The target is a DUF3223 domain-containing protein from Streptomyces, or possibly one domain of it: MAIPVDINGEHFPTKAAATQRCQDVLRSYPGQTGSGPGQPEAVTDEAHVAFLTALIARHPDVDEKADGGIAGFKVQVNPEGTGNTRCFYVLRTDGSEADFSFRSCL

The starting binder is a nanobody (VHH) of 118 residues: QLQLVESGGGLVQAGGSLRLSCTASGSSLSMGWFRQGPGKEREFVASILLIVGKTYYADSVKGRFTISRDNAKNTLYLQMNSLKSEDTAVYYCAAIGVEEVGVEWDHWGKGTRVTVSS

Structure prediction before any mutation:
């Protein structure tokens, strides 16, 4: 039985559908720099910011990830991850940042 | 280039109220207020994540200060009620721009002085 997910008022009939939406948001911010790994890129699309705000609220560690409040989001390669996979970062109001897994939010 | 201009600072008695304004010349991800008291480091006061309208406050000002925005005037406000002497500081409007790699509080006004007398 599929388990639906609702994020920011958008209904996803399956977890796989929600995963695809997260990957589509990630792909919108490639940080284009020719052949190298992409540069950090701010999330600037209004719908994407609203989606990620609702998404991170589902994270089991949201109190730590968004400690002090959210100032924005970006996409970049996690230097401690494997490969060149880009992931979401939350920007905190104090100028610090943290990566968060969208999979942990689903 | 995003320009930020503060106004509304002044001298006020403890227990009083004051409203700061900050006019922005362009778009940003977030806007906020920081302050620097005499002999202290600059500290966060309040912010708004503009697209979704979520607001955040330092614990020291919760319940007393309210951040808001007038989208038509592109103006950020800080309503400061129940002022205390420890609220004495230069208040800075700040913004997180959308133009740069390395998204951070990168746009700052010149500041407006608030003095709370006892």

The site spans a target helix (Glu46, Val49, Ala50, Thr53), strand residues including Ala71, Lys74 and Leu91, and loops around Ala42, Ile70 and Thr93. Numbering runs sequentially along each chain and follows no antibody scheme. All structures and binding outcomes here come from computation, not experiment. Each round makes one mutation in the incumbent, the best nanobody so far.

## Round 1: Y56L

Q: Binder Tyr56 rests against target Gly69, Ile70 and Thr93. How does Y56L fare?

A: It ranks far worse, and the starting design remains the incumbent. No reliable complex emerges, so there are no new contacts to inspect. Leucine probably cannot span the two target loops as the broad tyrosine ring does.

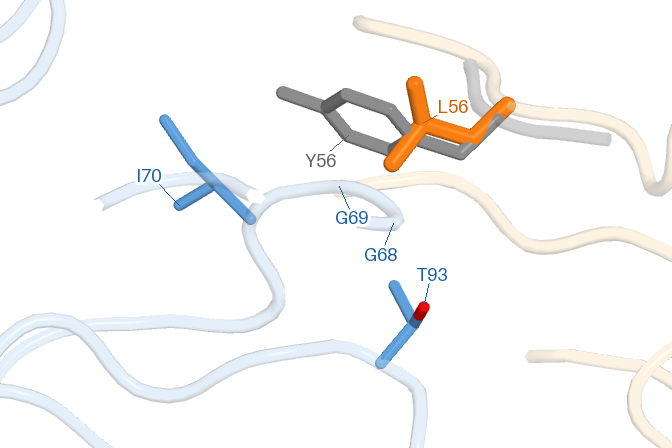
Y56L beside target Gly69, Ile70 and Thr93, with the old side chain gray, the new one orange and target residues blue. Each close-up shows one of several predicted models, with close polar atoms joined by dashes; the text follows the consensus of the predictions, so the two can differ.

## Round 2: E104G

Q: Binder Glu104 has no consistent contact with the target. What does E104G do?

A: Computed binding goes up sharply, and the mutation is carried forward. Gly104 only grazes target Gly95. Binder Leu29, Leu49 and Ile51 gain contacts with target Ala42, Ala71 and Thr44, respectively, while binder Ile96 leaves Ala71. Removing a negative charge may ease repulsion from target Asp94 and Glu97.

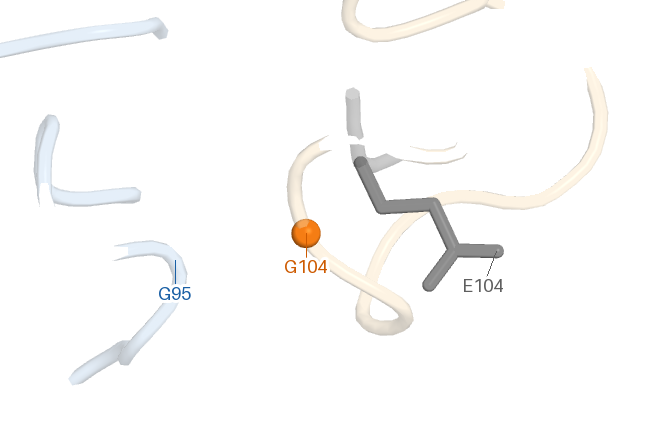
E104G beside target Gly95.

## Round 3: W105F

Q: Binder Trp105 lies against target Thr93 and hydrogen-bonds to its backbone. What follows from W105F?

A: The predicted effect is negative, so tryptophan stays. Phe105 touches target Ala71 and Thr93 but lacks the hydrogen bond. Binder Ile96 gains target Ala71 and Leu91, and the backbone of binder Gly102 bonds to target Lys74. These additions apparently cannot make up for losing the indole and its NH donor.

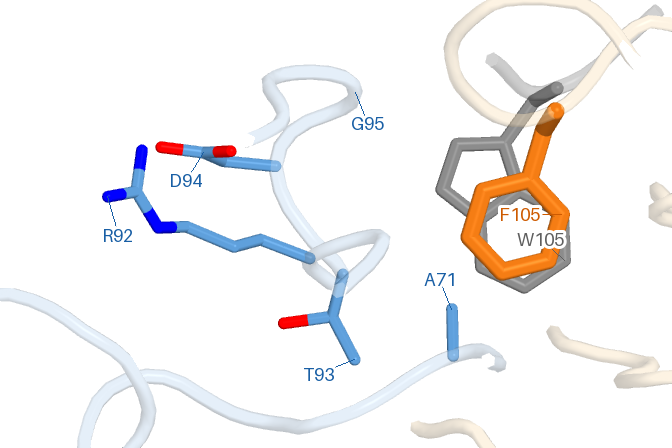
W105F near target Ala71, Thr93 and Gly95.

## Round 4: V52F

Q: Binder Val52 meets Val49 and Ala50 on the target helix. Where does V52F rank?

A: It ranks far worse and is dropped. Phe52 contacts target Ala50 and Thr53. Binder Ile96 and Val103 gain contacts, but binder Leu29 loses target Ala42, and binder Leu49 loses target Val49 and Ala71. The bulky ring may shift the nanobody out of its close fit.

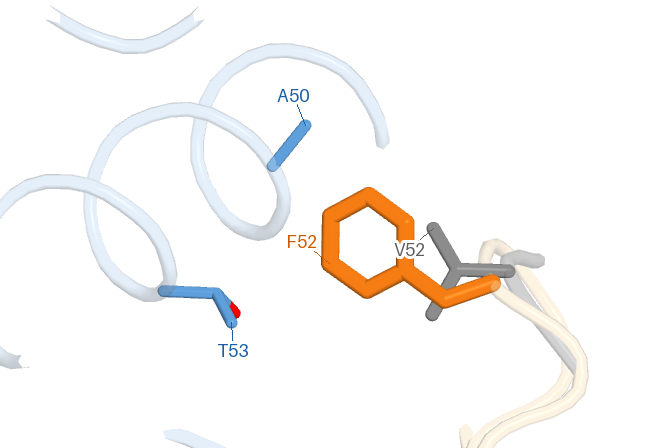
V52F near target Ala50 and Thr53, with the old binder laid onto the new pose.

## Round 5: V52L

Q: With binder Val52 still against target Val49 and Ala50, what is the effect of V52L?

A: It is predicted to strengthen binding and joins the incumbent. Leu52 keeps both partners, although binder Leu49 loses target Val49 and binder Ile51 loses target Thr44. The contacts alone do not explain the gain; leucine may cover the helix better than valine without the rigid bulk of phenylalanine.

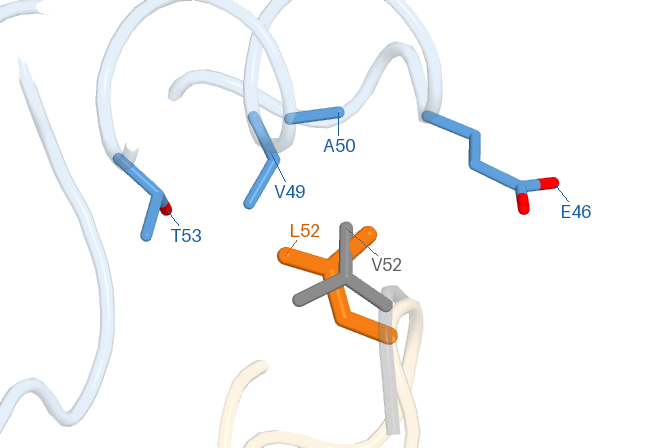
V52L beside target Glu46, Val49, Ala50 and Thr53.

## Round 6: W105F

Q: Binder Trp105 still touches target Thr93 and bonds to its backbone. How does W105F fare in the nanobody carrying Leu52?

A: Computed binding goes down steeply, and Trp105 is retained. This time the variant cannot be placed reliably on the target. Both tests suggest that the indole matters, though no contacts are available to explain the larger penalty here.

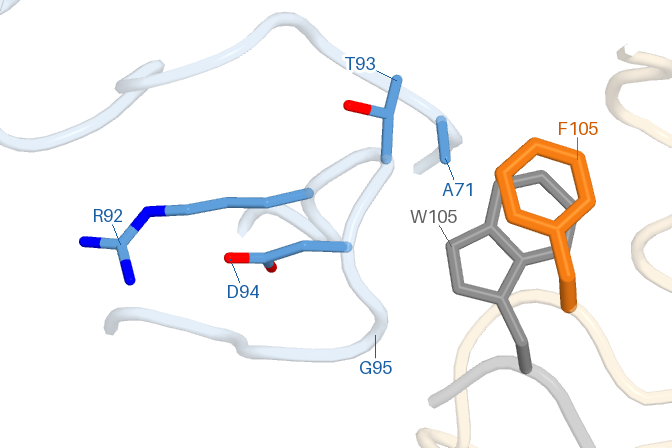
W105F with target Ala71 and Arg92 through Gly95.

## Round 7: L29H

Q: Binder Leu29 sits against Ala42 in a target loop. What happens with L29H?

A: The predicted effect is strongly negative, leaving the incumbent unchanged. The model finds no dependable binding arrangement. A flat, polar imidazole probably suits this largely nonpolar patch less well than a branched hydrocarbon does.

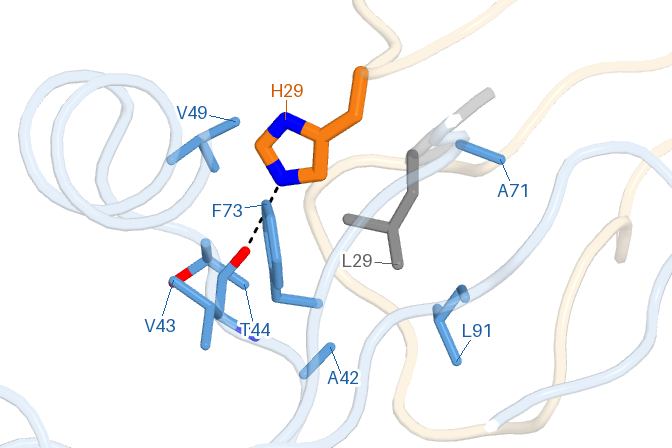
L29H among target Ala42, Thr44, Ala71, Phe73 and Leu91.

## Round 8: S47M

Q: Binder Ser47 makes only glancing contact with target Thr93. How does S47M compare?

A: It ranks worse, so serine stays. Met47 reaches target Ala71 and Thr93, and binder Tyr56 gains a hydrogen bond to the backbone of target Ile70. These added contacts do not account for the decline. One possibility is that a long side chain crowds a space suited to a small one.

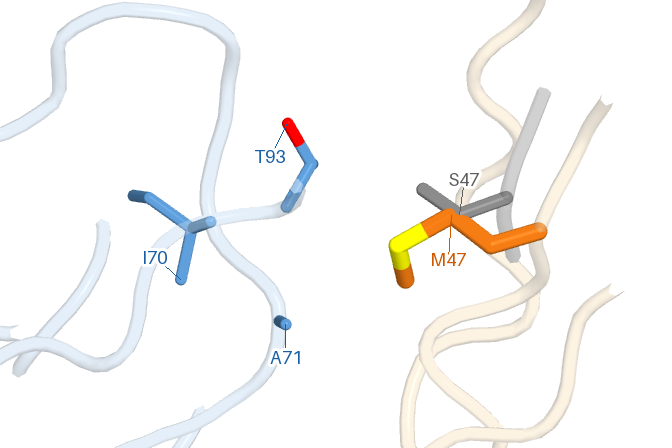
S47M beside target Ile70, Ala71 and Thr93.

## Round 9: S30T

Q: Binder Ser30 touches target Ala71 and hydrogen-bonds to its backbone. What does S30T do?

A: It is predicted to weaken binding greatly and is discarded. No trustworthy complex is obtained. Threonine keeps a hydroxyl but adds a methyl group, which may leave too little room for the binder to approach the target strand.

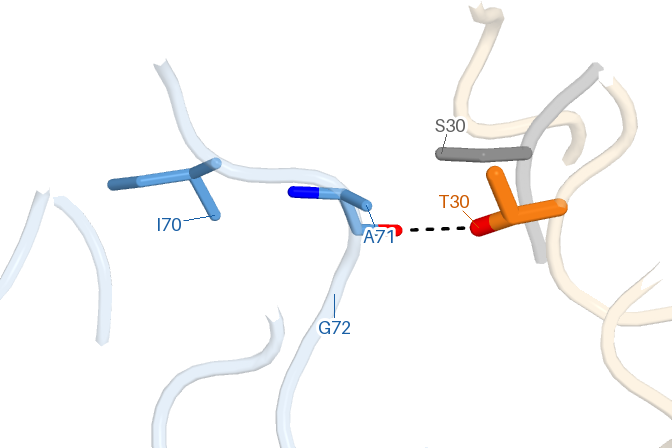
S30T next to target Ile70, Ala71 and Gly72.

## Round 10: G104Q

Q: Binder Gly104 just brushes target Gly95. What comes of G104Q?

A: Computed binding is about the same, and the incumbent keeps glycine. Gln104 contacts target Leu91 and Gly95 and hydrogen-bonds to the target backbone at Gly95 and Ser96, while binder Leu49 loses target Ala71. Glutamine is similar in size to glutamate but neutral, suggesting that the original glutamate's drawback is its charge.

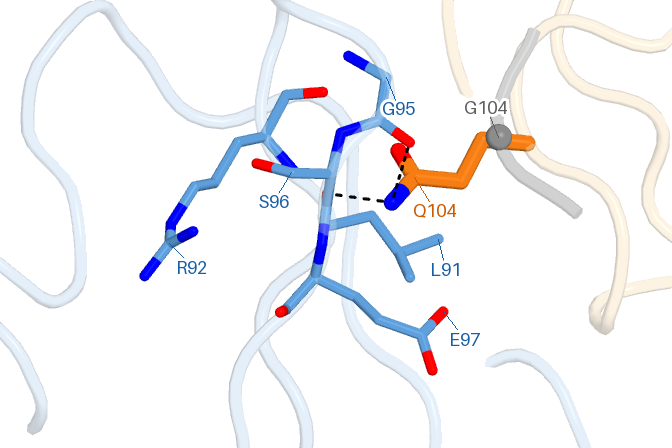
G104Q near target Leu91, Gly95, Ser96 and Glu97.

## Round 11: Y56W

Q: Binder Tyr56 bridges target Gly69, Ile70 and Thr93. Where does Y56W rank?

A: It ranks far worse, and tyrosine remains. The variant's position on the target is uncertain. Since both the smaller leucine and the larger tryptophan fare badly, this spot seems to need tyrosine's particular shape, and perhaps its hydroxyl.

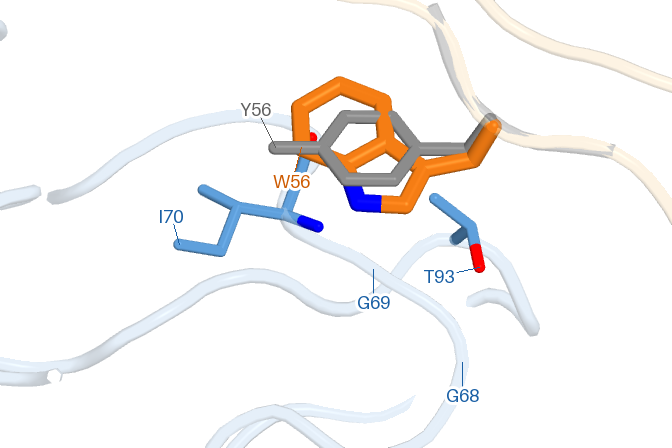
Y56W near target Gly69, Ile70 and Thr93, with the variant laid onto the earlier design's pose.

## Round 12: S30V

Q: Binder Ser30 lies on target Ala71, hydrogen-bonded to its backbone. What is the effect of S30V?

A: Computed binding goes down sharply, so serine is kept. The prediction settles on no clear pose. Valine has no hydroxyl and, like threonine, branches next to the backbone. The two results together point to a tight space where such branching does not fit.

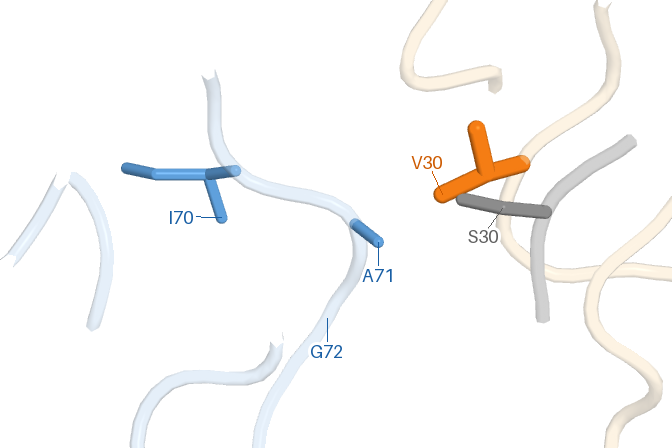
S30V beside target Ile70, Ala71 and Gly72.

## Round 13: L52K

Q: Binder Leu52 covers target Val49 and Ala50. How does L52K fare?

A: It is predicted to weaken binding substantially, and leucine stays. The bound arrangement is too uncertain to describe. Placing lysine against this nonpolar face of the helix would probably strip water from its charged tip with little in return.

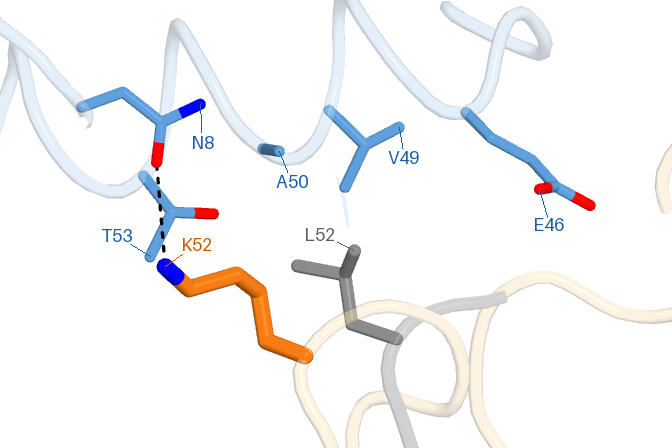
L52K with target Asn8, Glu46, Val49, Ala50 and Thr53.

## Round 14: I51A

Q: Binder Ile51 leans on Glu46 and Val49 of the target helix. What happens with I51A?

A: The predicted effect is positive, and this variant becomes the incumbent. Ala51 keeps both partners. Binder Leu49 regains target Val49, binder Leu52 reaches target Thr53, and binder Ile96 returns to target Ala71. The smaller side chain may let neighboring residues settle closer to the target.

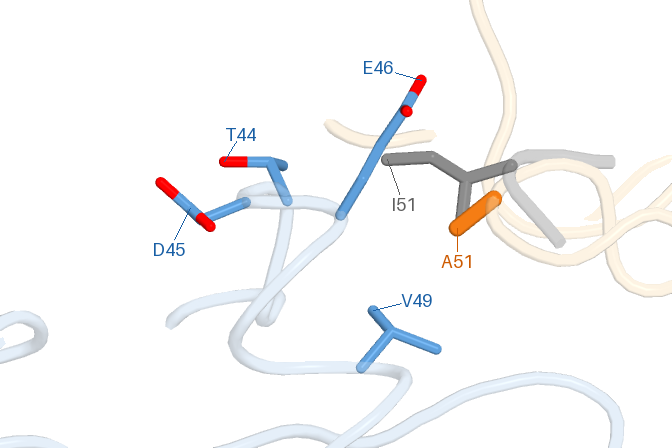
I51A near target Thr44, Asp45, Glu46 and Val49.

## Round 15: L29I

Q: Binder Leu29 contacts target Ala42. How does L29I compare?

A: It ranks about level with the incumbent, which keeps leucine. Ile29 also meets target Ala42, while binder Ile96 gains target Leu91 and binder Leu49 loses target Ala71. Set beside the histidine result, this suggests that aliphatic character matters more here than the branching pattern.

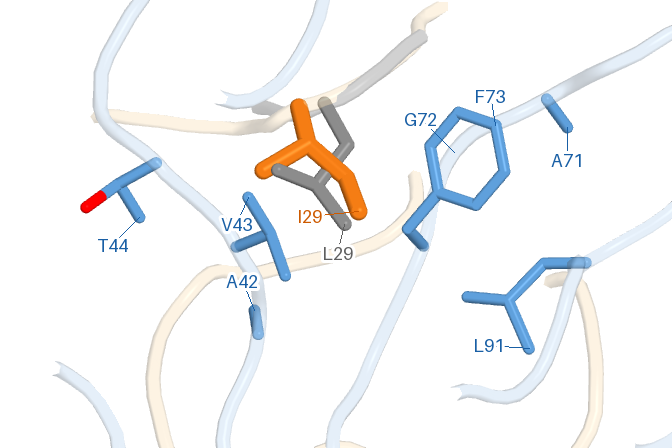
L29I among target Ala42, Thr44, Ala71, Phe73 and Leu91.

## Round 16: L49E

Q: Binder Leu49 touches both Val49 in the target helix and Ala71 in a target strand. What does L49E do?

A: Computed binding goes down, and the mutation is set aside. Glu49 keeps target Ala71 but loses target Val49. Binder Ile96 leaves target Ala71, while binder Gly104 gains a backbone-to-backbone hydrogen bond with target Gly95. A carboxylate is probably a poor match for the nonpolar surface between helix and strand.

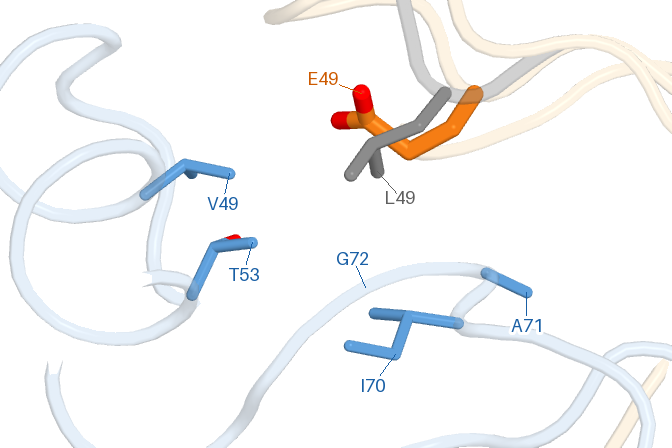
L49E beside target Val49, Thr53, Ile70 and Ala71.

## Round 17: A51P

Q: Binder Ala51 sits against target Glu46 and Val49. Where does A51P rank?

A: It ranks worse, so alanine is retained. Pro51 touches the same target residues, but binder Leu52 loses target Thr53. Proline restricts the backbone and may bend the loop enough to move its neighbor.

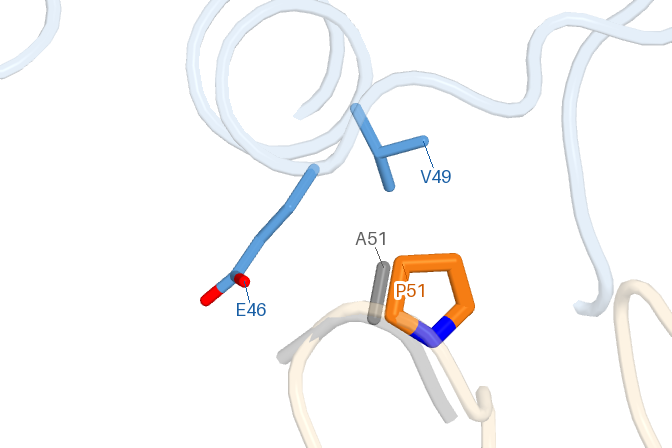
A51P next to target Glu46 and Val49.

## Round 18: S47Q

Q: Binder Ser47 lies just within reach of target Thr93. What follows from S47Q?

A: The predicted effect is strongly negative, and the incumbent stands. No convincing complex is modelled. Like methionine, glutamine may be too long for this position, and burying its polar amide could add a further cost.

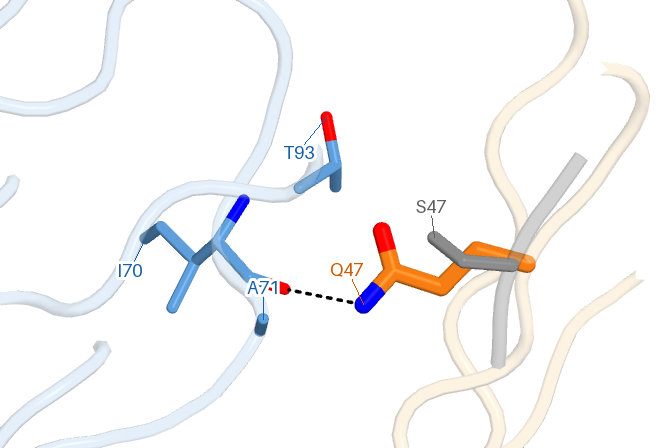
S47Q near target Ile70, Ala71 and Thr93.

## Round 19: W105D

Q: Binder Trp105 rests on target Thr93 and hydrogen-bonds to its backbone. How does W105D fare?

A: It is predicted to weaken binding greatly, and tryptophan stays. The model cannot position this variant with any certainty. Aspartate, like phenylalanine, lacks the indole NH, and it also trades the ring for a negative charge that target Asp94 may repel.

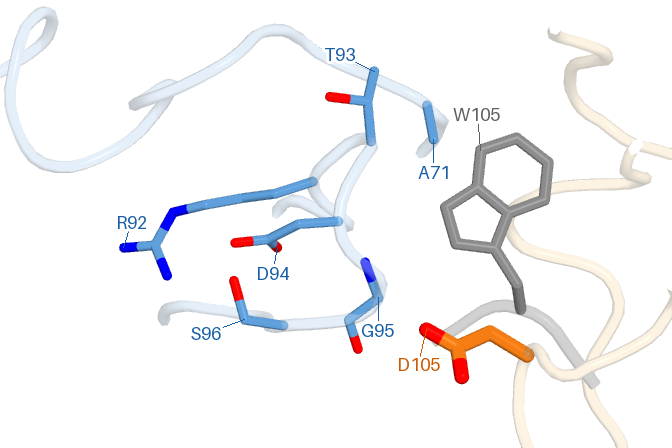
W105D with target Ala71 and Arg92 through Ser96.

## The best design

The final incumbent carries I51A/V52L/E104G and ranks far better than the start: QLQLVESGGGLVQAGGSLRLSCTASGSSLSMGWFRQGPGKEREFVASILLALGKTYYADSVKGRFTISRDNAKNTLYLQMNSLKSEDTAVYYCAAIGVEEVGVGWDHWGKGTRVTVSS

Its interface is predicted with confidence. Binder Leu49, Ala51 and Leu52 line the target helix, while binder Ser30 and Trp105 hydrogen-bond to the target backbone at Ala71 and Thr93. Binder Phe44 and Tyr56 also meet Thr93. Along the nanobody's long third binding loop, Ile96 touches target Ala71, Val98 meets target Thr44, and Val101 lies across target Pro40, Glu41, Ala42 and Lys74. The backbone of binder Gly102 bonds to Lys74, and binder Val103 contacts target Glu97.

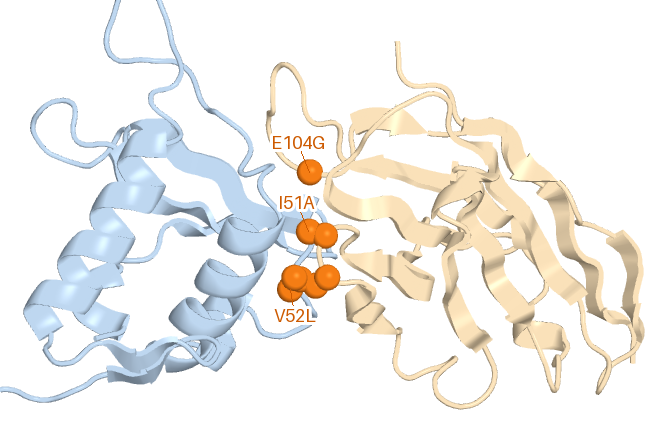
The whole final complex, with the target pale blue, the binder pale orange and the side chains that differ from the start as orange spheres.

## What this target wants

The predictions favor a close, mostly nonpolar fit, with hydrogen bonds to the target backbone. Binder Ser30, Tyr56 and Trp105 appear to carry the interface around target Ala71 and Thr93. Every replacement tried at these positions ranks worse, including chemically similar ones.

Against the target helix, the predictions favor leucine over glutamate at binder position 49, a small alanine over isoleucine or proline at 51, and leucine over valine at 52, where phenylalanine and lysine are heavily penalized. Binder position 29 accepts leucine or isoleucine but not histidine. Position 47 does best with the small serine, and position 104 with an uncharged residue, either glycine or glutamine.

The computed results argue against branching at binder position 30, long side chains at 47, negative charge at 49, 104 or 105, and positive charge at 52. They also caution against enlarging a side chain merely to add contacts, since a smaller residue can do better here, apparently by letting its neighbors fit.